User: My target is phosphatidylserine decarboxylase, possibly a single domain of it: MTSDLDLAFKEAFSSISELNEAVAPDIMLKFYAYYKQATFGSTFPFDVKLDVRNAFKINAWMQLKNMSAKQAKKEYIKLAMIVLKAKIK

The starting antibody Fv is: VH: EVQLVQSGAEVKKPGSSVKVSCKASGGWFWVFQISWVRQAPGQGLEWMGGIELLIDSTNYAQKFQGRVTITADESTSTAYMELSSLRSEDTAVYYCARQTPILLFLGIWGQGTLVTVSS VL: NFMLTQPHSVSESPGKTVTISCTRSSGSIGNNYVYWYQQRPGSAPTTVIYRDNNRASGVPDRFSGSIDSSSNSASLTISGLKTEDEADYYCQSVPRRISINVFGGGTKLTVL

The predicted pose of the binder on its target:
């Protein structure tokens, strides 16, 4: 059975993915990092081709080292609530 | 398959208080919001307030500000709504409903609790 | 704060189409998502439409939601009416910034 946390995380992810409006790049990096940590843990790639965007993404994810999947999902949901509340008056 | 089970019907005198409980089966409801909505006989739905445990926020409709207190006990997955200074017009069915944190729709409703206020 | 106004009742024959309006008193209807609930007598409400125009799981395609900015209203449209559609219908909107729920007054749908 899917947990309530997983249902809320899926709702948040779908809503952010469907968002057509611009979100600040630093906020999008937080969404990326929380998503990667929630889904893959601290399995950081060593072989990733280093361009500027990949470096920012990997660094953001690495800063969450050892955050549990549960906590990463909570943080993703919290950020989504804040972002979407700000955009939908 | 989450269910919200509310406490039973109550008969109260004017001026007293009532506290209605709403237990979420399956445990973890802290990421969802719990809203309280009442419906007087023959009348429409009226939102009273809600609690957002994930961000530690409680919100009340202006009409009920000062008379309603909404709390939750995370260890028992139970939310509570207490309405004080009861009047006859507070006679209604009181629903709790689980509100999704992002889309904010009321997807799962409790069975309702009839509160009758009579002298 | 704003109010949502619905017609008190609407009626229509089986097989026909009915539209239930939900007019917002202040601020744009497009500022916040609109939700629609169905309530049959003696039962708790159930969700029909979420986020303006998305059907909840198990809701037939003949139910649809829409937004009309020019009249500052949302609408629930039910085509191919069936007697089982006879119920009360409520619109709801949430000004997300203050997390306050606003319900319309409700519309009694009669299928004659």
């Amino acid at each position: 059975m899917t947990s309530d946390l997983d249902l809320a995380f899926k709702e948040a992810f779908s809503s952010i993915s469907e968002l057509n409006e611009a979100v600040a790049p630093d906020i999008m990096l937080k969404f990326y990092a929380y998503y990667k940590q929630a889904t893959f843990g601290s399995t950081f790639p060593f072989d990733v081709k280093l361009d500027v965007r990949n470096a920012f993404k990997i660094n953001a994810w690495m800063q969450l080292k050892n955050m549990s999947a549960k906590q990463a999902k909570k943080e993703y949901i919290k950020l989504a609530m804040i972002v979407l509340k700000a955009k939908i008056k | 398959e989450v269910q919200l089970v509310q406490s039973g019907a109550e008969v109260k005198k004017p001026g007293s208080s009532v506290k209605v409980s709403c237990k979420a089966s399956g445990g973890w409801f802290w990421v969802f919001q719990i809203s309280w909505v009442r419906q007087a006989p023959g009348q429409g739905l009226e939102w009273m307030g809600g609690i957002e445990l994930l961000i530690d926020s409680t919100n009340y409709a202006q009409k009920f500000q000062g008379r309603v207190t909404i709390t939750a006990d995370e260890s028992t997955s139970t939310a509570y709504m207490e309405l004080s200074s009861l009047r006859s017009e507070d006679t209604a069915v009181y629903y709790c409903a689980r509100q999704t944190p992002i889309l904010l729709f009321l997807g799962i409703w409790g069975q309702g609790t009839l509160v009758t206020v009579s002298s | 704060n704003f109010m949502l106004t619905q017609p008190h009742s609407v009626s229509e024959s089986p097989g026909k189409t009915v539209t239930i309006s939900c007019t917002r008193s202040s601020g744009s209807i497009g500022n916040n998502y609109v939700y629609w609930y169905q309530q049959r007598p003696g039962s708790a409400p159930t969700t029909v439409i979420y986020r303006d125009n998305n059907r909840a799981s198990g809701v037939p395609d003949r139910f649809s939601g829409s937004i009309d900015s020019s009249s500052n209203s949302a609408s629930l449209t039910i085509s191919g009416l069936k007697t089982e559609d006879e119920a009360d219908y409520y619109c709801q909107s949430v000004p997300r910034r203050i997390s306050i729920n606003v319900f319309g007054g409700g519309t009694k749908l009669t299928v004659l």

Where do they meet?

Reply: The site is mostly helical, spanning target residues Asp4 to Ser15 and Lys74 to Lys85, plus loop residues Ile88 and Lys89. Numbering is sequential along each chain. Binder residues always carry VH or VL, and the rest are the target's.

At the start, VH Pro101 and VH Ile102 cover a hydrophobic patch that includes Ile77, Met81 and Leu84. VH Arg98 forms a salt bridge with Asp4, and VH Glu52 with Lys85. All structures and outcomes here are computed, with no experimental confirmation.

User: What is the expected outcome of VH Leu103 to Arg, relative to the start?

Reply: Binding is likely impaired. This CDR-H3 leucine rests against Glu11 and hydrogen-bonds to it through the backbone. Arginine might seem a natural partner for glutamate, but the variant has no reliable pose to explain the drop. The start remains the current lead.

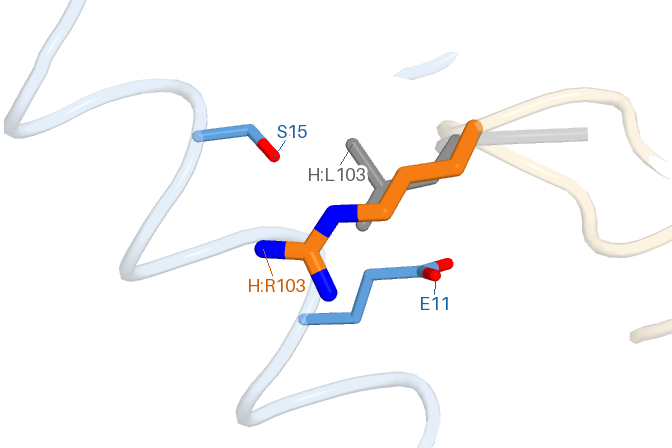
VH Leu103 to Arg near target Glu11 and Ser15, with the old side chain gray, the new one orange and target residues blue. Here and below, any dashes link polar atoms that lie close in one sampled model; the description keeps to bonds found in a majority of the models.

User: Describe how VL Asn32 to Phe binds compared with the current lead.

Reply: It is predicted to bind more weakly. The CDR-L1 asparagine only grazes Ile88 and Lys89. The variant cannot be placed with confidence, so the cause is unclear.

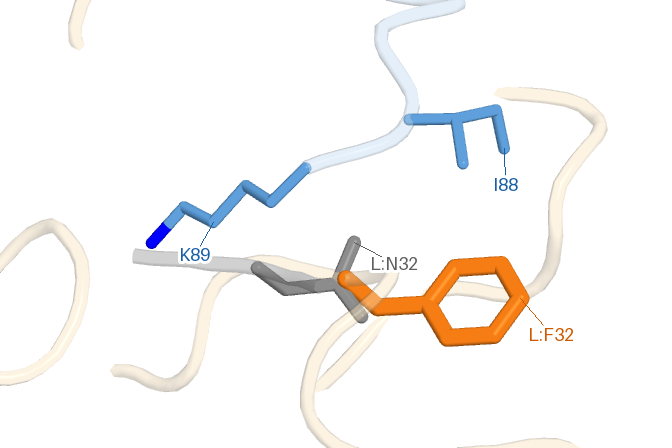
VL Asn32 to Phe, with target Ile88 and Lys89.

User: Do VH Trp28 to Thr and VH Ile55 to Leu together strengthen, weaken or preserve binding?

Reply: They strengthen it, by this prediction, and both enter the current lead. In CDR-H1, the tryptophan hardly reaches Asp4 and Lys70, whereas threonine makes a backbone hydrogen bond to Asp4. In CDR-H2, leucine keeps the Met81 contact and adds Lys78. Elsewhere, VH Thr100 loses its hydrogen bond to Glu11. Either loop may fit better, but the trial cannot separate the edits.

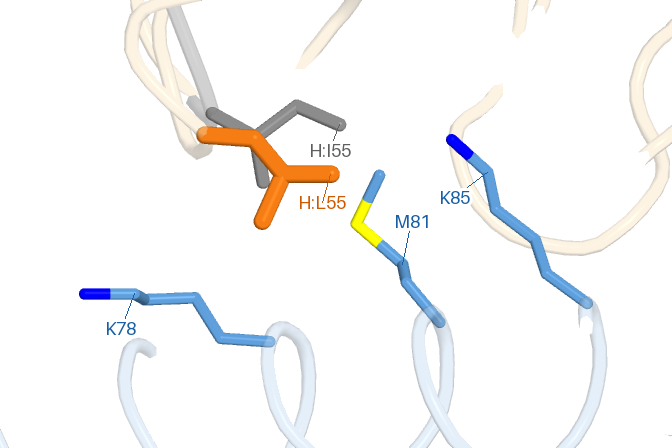
VH Ile55 to Leu, with target Lys78, Met81 and Lys85.

User: I'm deciding whether to order VH Glu52 to Trp. Is it better or worse?

Reply: Far worse; predicted binding drops sharply. The edit removes the CDR-H2 salt bridge to Lys85, and no dependable pose emerges. Lost charge and added bulk are both plausible causes.

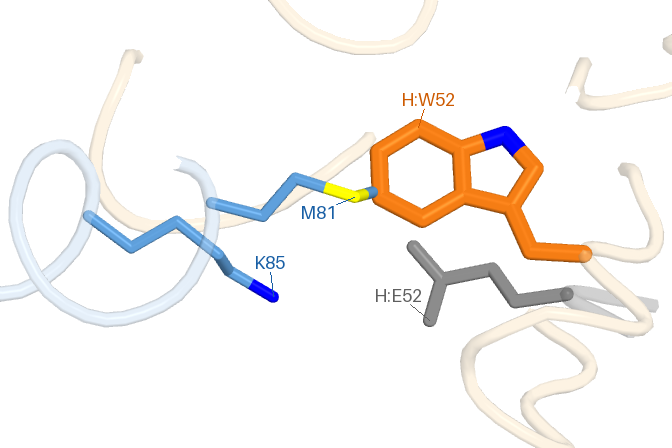
VH Glu52 to Trp, with target Met81 and Lys85.

User: Report the expected outcome of VH Trp30 to Asp.

Reply: Binding is likely much improved, making this the current lead. Tryptophan lies against Leu5, Lys70 and Lys74. Aspartate keeps the Lys74 contact and adds a salt bridge to it, while neighbouring VH Val31 trades Leu5 for Lys74 and Ile77. Pairing with the lysine's charge appears more valuable than broad aromatic coverage.

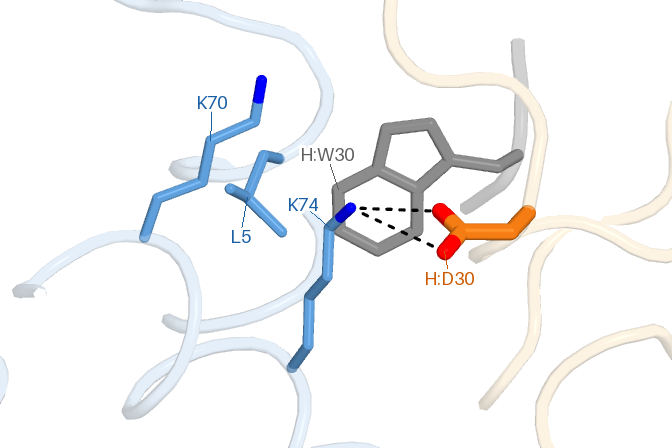
VH Trp30 to Asp, with target Leu5, Lys70 and Lys74.

User: How does VH Asp30 to Thr compare with the current lead?

Reply: It is predicted to bind far more weakly, so aspartate stays. Threonine merely brushes Lys74, with no salt bridge. Hydrogen bonds from VH Thr28 to Asp4 and VL Ser99 to Lys85 also go. This suggests that being small and polar is not enough without the negative charge.

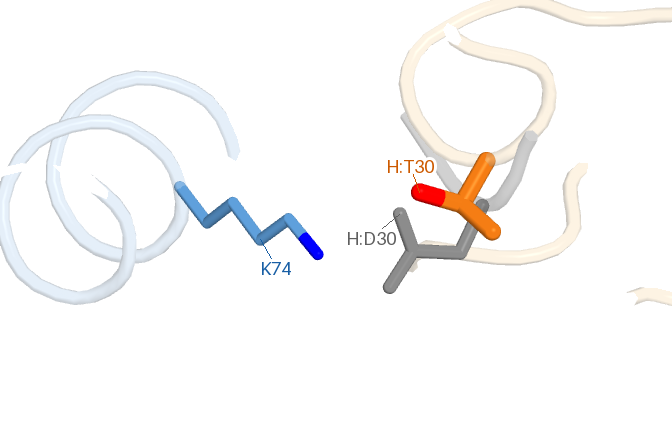
VH Asp30 to Thr, with target Lys74.

User: What is your best estimate for VH Phe32 to Arg?

Reply: It greatly weakens predicted binding. The ring's packing against Asp4 gives way to a salt bridge, but VH Thr28 loses its hydrogen bonds to that same aspartate, and VH Val31 leaves Ile77. The new charge pair may come at the expense of CDR-H1's overall fit.

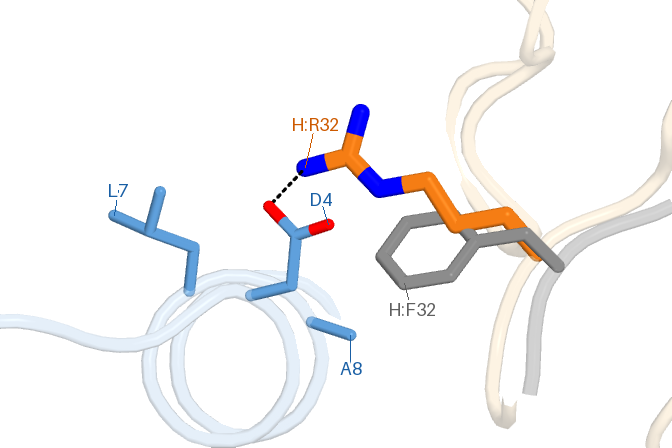
VH Phe32 to Arg, with target Asp4, Leu7 and Ala8.

User: Would VH Gly27 to Asn be a better or worse variant to order?

Reply: Worse; modelled binding drops. Glycine skims Asp4, while asparagine finds no lasting partner, and VH Thr28 again loses its hydrogen bonds to Asp4. Glycine may permit a backbone shape that positions its neighbour.

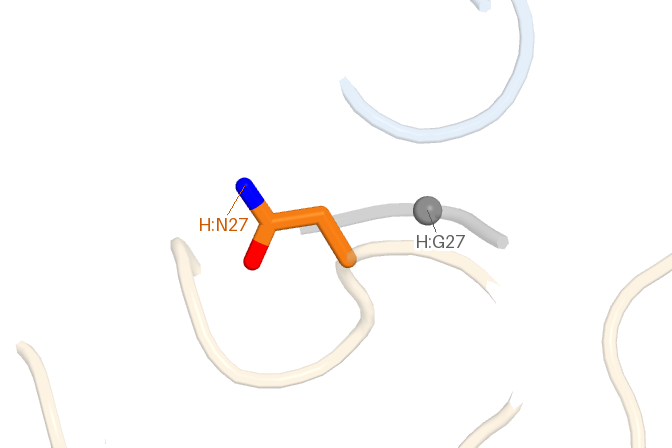
VH Gly27 to Asn, with the old binder laid onto the new pose and no target residue close enough to draw.

User: What outcome is expected from VH Leu55 to Phe with VH Ile102 to His?

Reply: Binding is likely severely impaired. Phenylalanine keeps Met81 and Ile82 and exchanges Lys85 for Lys78. Histidine retains Glu11 but gives up isoleucine's contacts with Ala12, Ala80 and Leu84, and the pose shifts. A polar ring probably suits that hydrophobic patch poorly, though neither edit is tested alone.

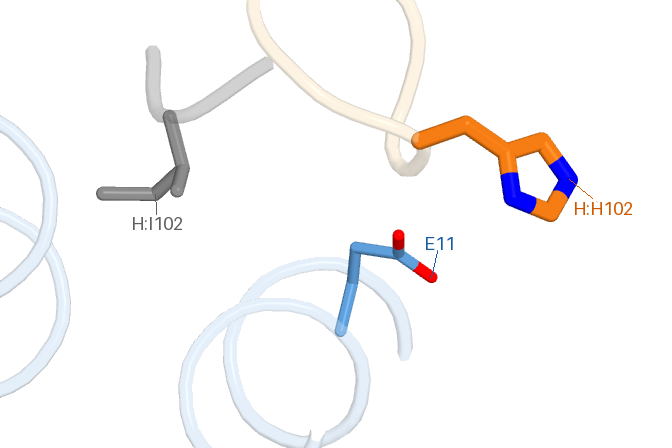
VH Ile102 to His near target Glu11, with the old binder laid onto the new pose.

User: Describe how VL Arg96 to Lys binds.

Reply: It is predicted to bind much as the current lead does, and is not adopted. Both CDR-L3 side chains lean on Ile88, which either long aliphatic stem can presumably do.

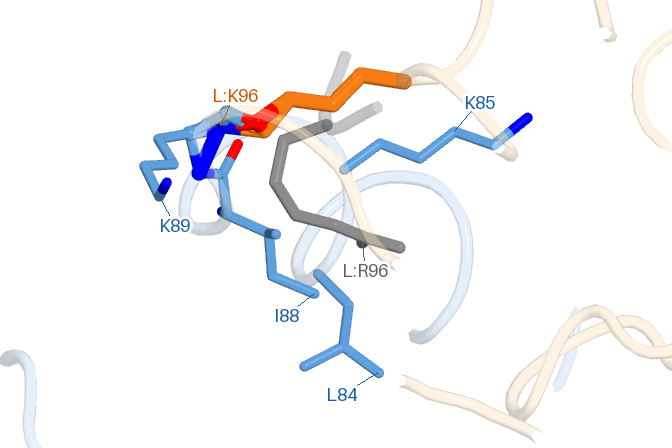
VL Arg96 to Lys, with target Leu84, Lys85, Ile88 and Lys89.

User: Does VH Phe32 to Leu with VH Ile102 to Gly strengthen, weaken or preserve binding?

Reply: It weakens it greatly, by this prediction. Leucine scarcely reaches Asp4, where phenylalanine packs. Glycine gives up the packing against Glu11, Ala12, Ala80 and Leu84, leaving only glancing contacts. The pose shifts and VH Thr28 loses its bonds to Asp4. Lost hydrophobic bulk is a plausible cause, but each edit's share is unknown.

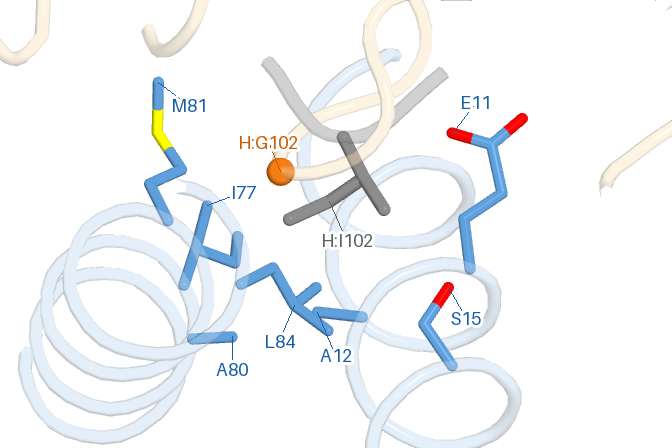
VH Ile102 to Gly, with target residues including Glu11, Ala12, Ala80 and Leu84.

User: I'm considering VH Gly107 to Asp with VL Asn54 to Lys. Better or worse?

Reply: Neither; predicted binding is about the same, and the current lead stands. Neither position holds a stable target contact before or after, which may explain why both tolerate a charge. VL Gly30 gains a backbone hydrogen bond to Lys89 without evident benefit.

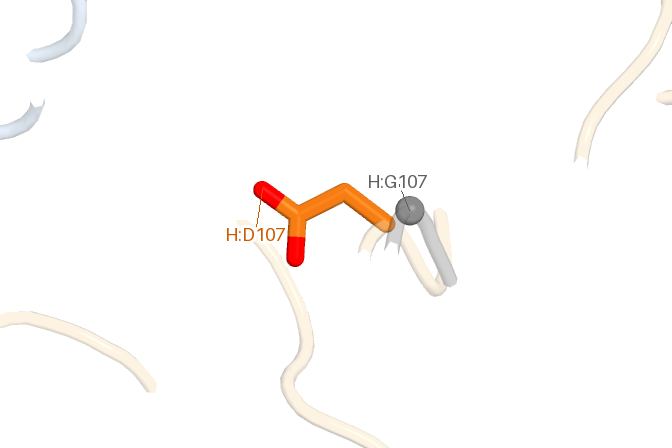
VH Gly107 to Asp, with no target residue close enough to draw.

User: Report the expected outcome of VH Asp30 to Leu with VH Leu54 to Phe.

Reply: Binding is likely much impaired. In the current lead, VH Asp30 pairs with Lys74, and VH Leu54 nestles against Ile77, Lys78 and Met81. The variant has no trustworthy pose. Losing the salt bridge would fit the earlier threonine result, but crowding by phenylalanine could also contribute.

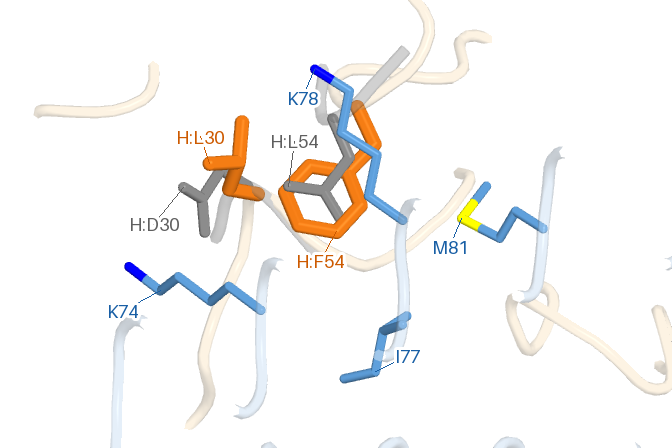
VH Leu54 to Phe and VH Asp30 to Leu, with target Lys74, Ile77, Lys78 and Met81.

User: How does VL Asn31 to Tyr bind by comparison?

Reply: Its modelled binding roughly matches the current lead's, so the edit is not kept. Asparagine has only a faint contact with Lys89 and tyrosine makes no persistent one, so there seems little to lose.

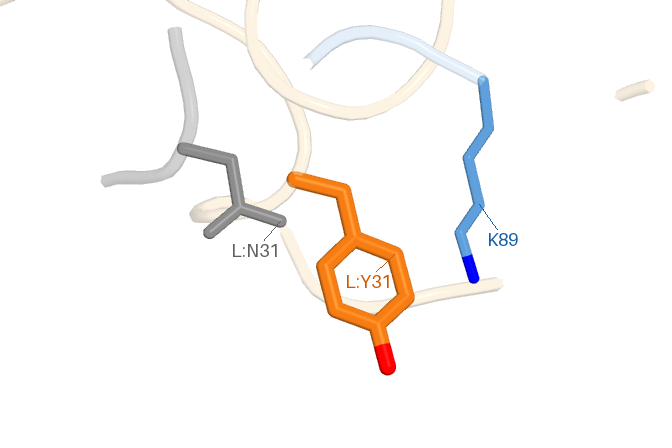
VL Asn31 to Tyr, with target Lys89.

User: Could you estimate the effect of VH Thr100 to Asn?

Reply: It strengthens predicted binding and joins the current lead. Threonine by now has no stable target contact, whereas asparagine hydrogen-bonds to Glu11, perhaps because its amide reaches farther. VH Pro101 loses Ala8, but Lys89 gains a backbone hydrogen bond with VL Gly30, packing with VL Tyr33 and a salt bridge with VL Asp52. Some of the benefit may therefore be indirect.

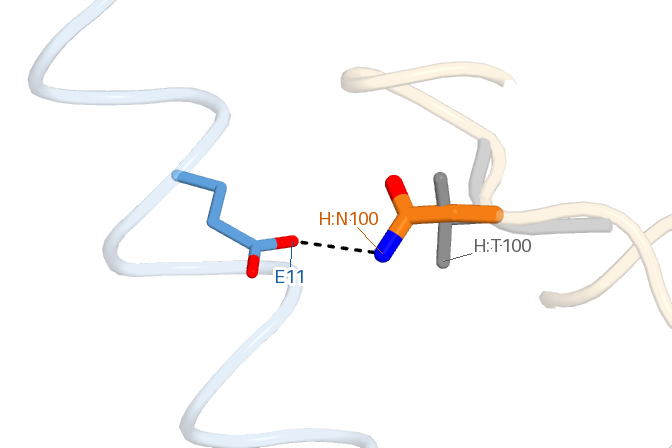
VH Thr100 to Asn, with target Glu11.

User: If I order VH Leu54 to Asn, should I expect better or worse binding?

Reply: Neither; it is predicted to be about the same, and leucine stays. Asparagine keeps Met81 and replaces packing against Ile77 and Lys78 with a backbone hydrogen bond to Lys78. VH Leu55 also picks up Lys78, so the gains may offset the losses.

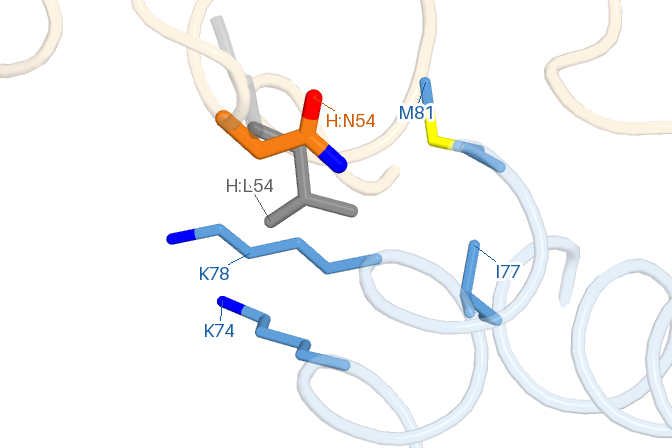
VH Leu54 to Asn, with target Lys74, Ile77, Lys78 and Met81.

User: What is the expected outcome of VH Thr28 to Arg?

Reply: Binding is likely impaired. Threonine's hydrogen bonds to Asp4 vanish, and arginine brings its positive charge close to Lys70. VH Val31 and VH Pro101 also lose Ile77. Lost bonding and charge repulsion probably both count against it.

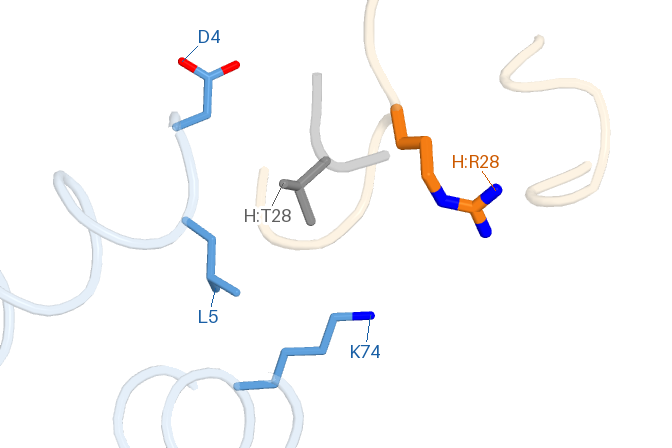
VH Thr28 to Arg, with target Asp4, Leu5 and Lys74.

User: Which design ranks best overall?

Reply: The one combining VH Trp28 to Thr, VH Trp30 to Asp, VH Ile55 to Leu and VH Thr100 to Asn. Its interface is modelled with confidence, and its predicted binding is far better than the start's.

Its sequence is: VH: EVQLVQSGAEVKKPGSSVKVSCKASGGTFDVFQISWVRQAPGQGLEWMGGIELLLDSTNYAQKFQGRVTITADESTSTAYMELSSLRSEDTAVYYCARQNPILLFLGIWGQGTLVTVSS VL: NFMLTQPHSVSESPGKTVTISCTRSSGSIGNNYVYWYQQRPGSAPTTVIYRDNNRASGVPDRFSGSIDSSSNSASLTISGLKTEDEADYYCQSVPRRISINVFGGGTKLTVL

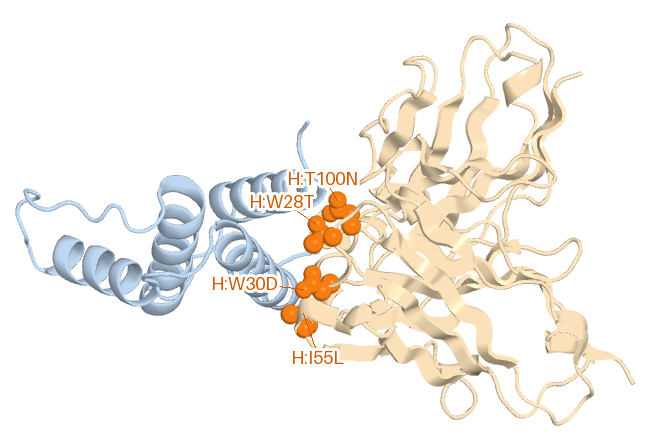
The final complex, with the target pale blue, the binder pale orange and side chains that differ from the start as orange spheres.

User: What does this target want from a binder?

Reply: The predictions favor a hydrophobic centre ringed by matched polar partners. VH Val31, VH Leu55, VH Pro101 and VH Ile102 supply aliphatic packing around Ile77, Met81 and Leu84. Acidic side chains at VH 30 and VH 52 meet Lys74 and Lys85. Asp4 is served by a small hydrogen-bonding residue at VH 28, with glycine before it, along with VH Phe32 and VH Arg98. Glu11 suits an amide at VH 100 and leucine at VH 103, while VL engages Lys89. There is some latitude at VH 54, VL 31 and VL 96.

They disfavor removing either acid, placing arginine at VH 28, VH 32 or VH 103, and placing phenylalanine at VL 32. Histidine or glycine at VH 102 also looks risky, though that evidence comes only from paired edits.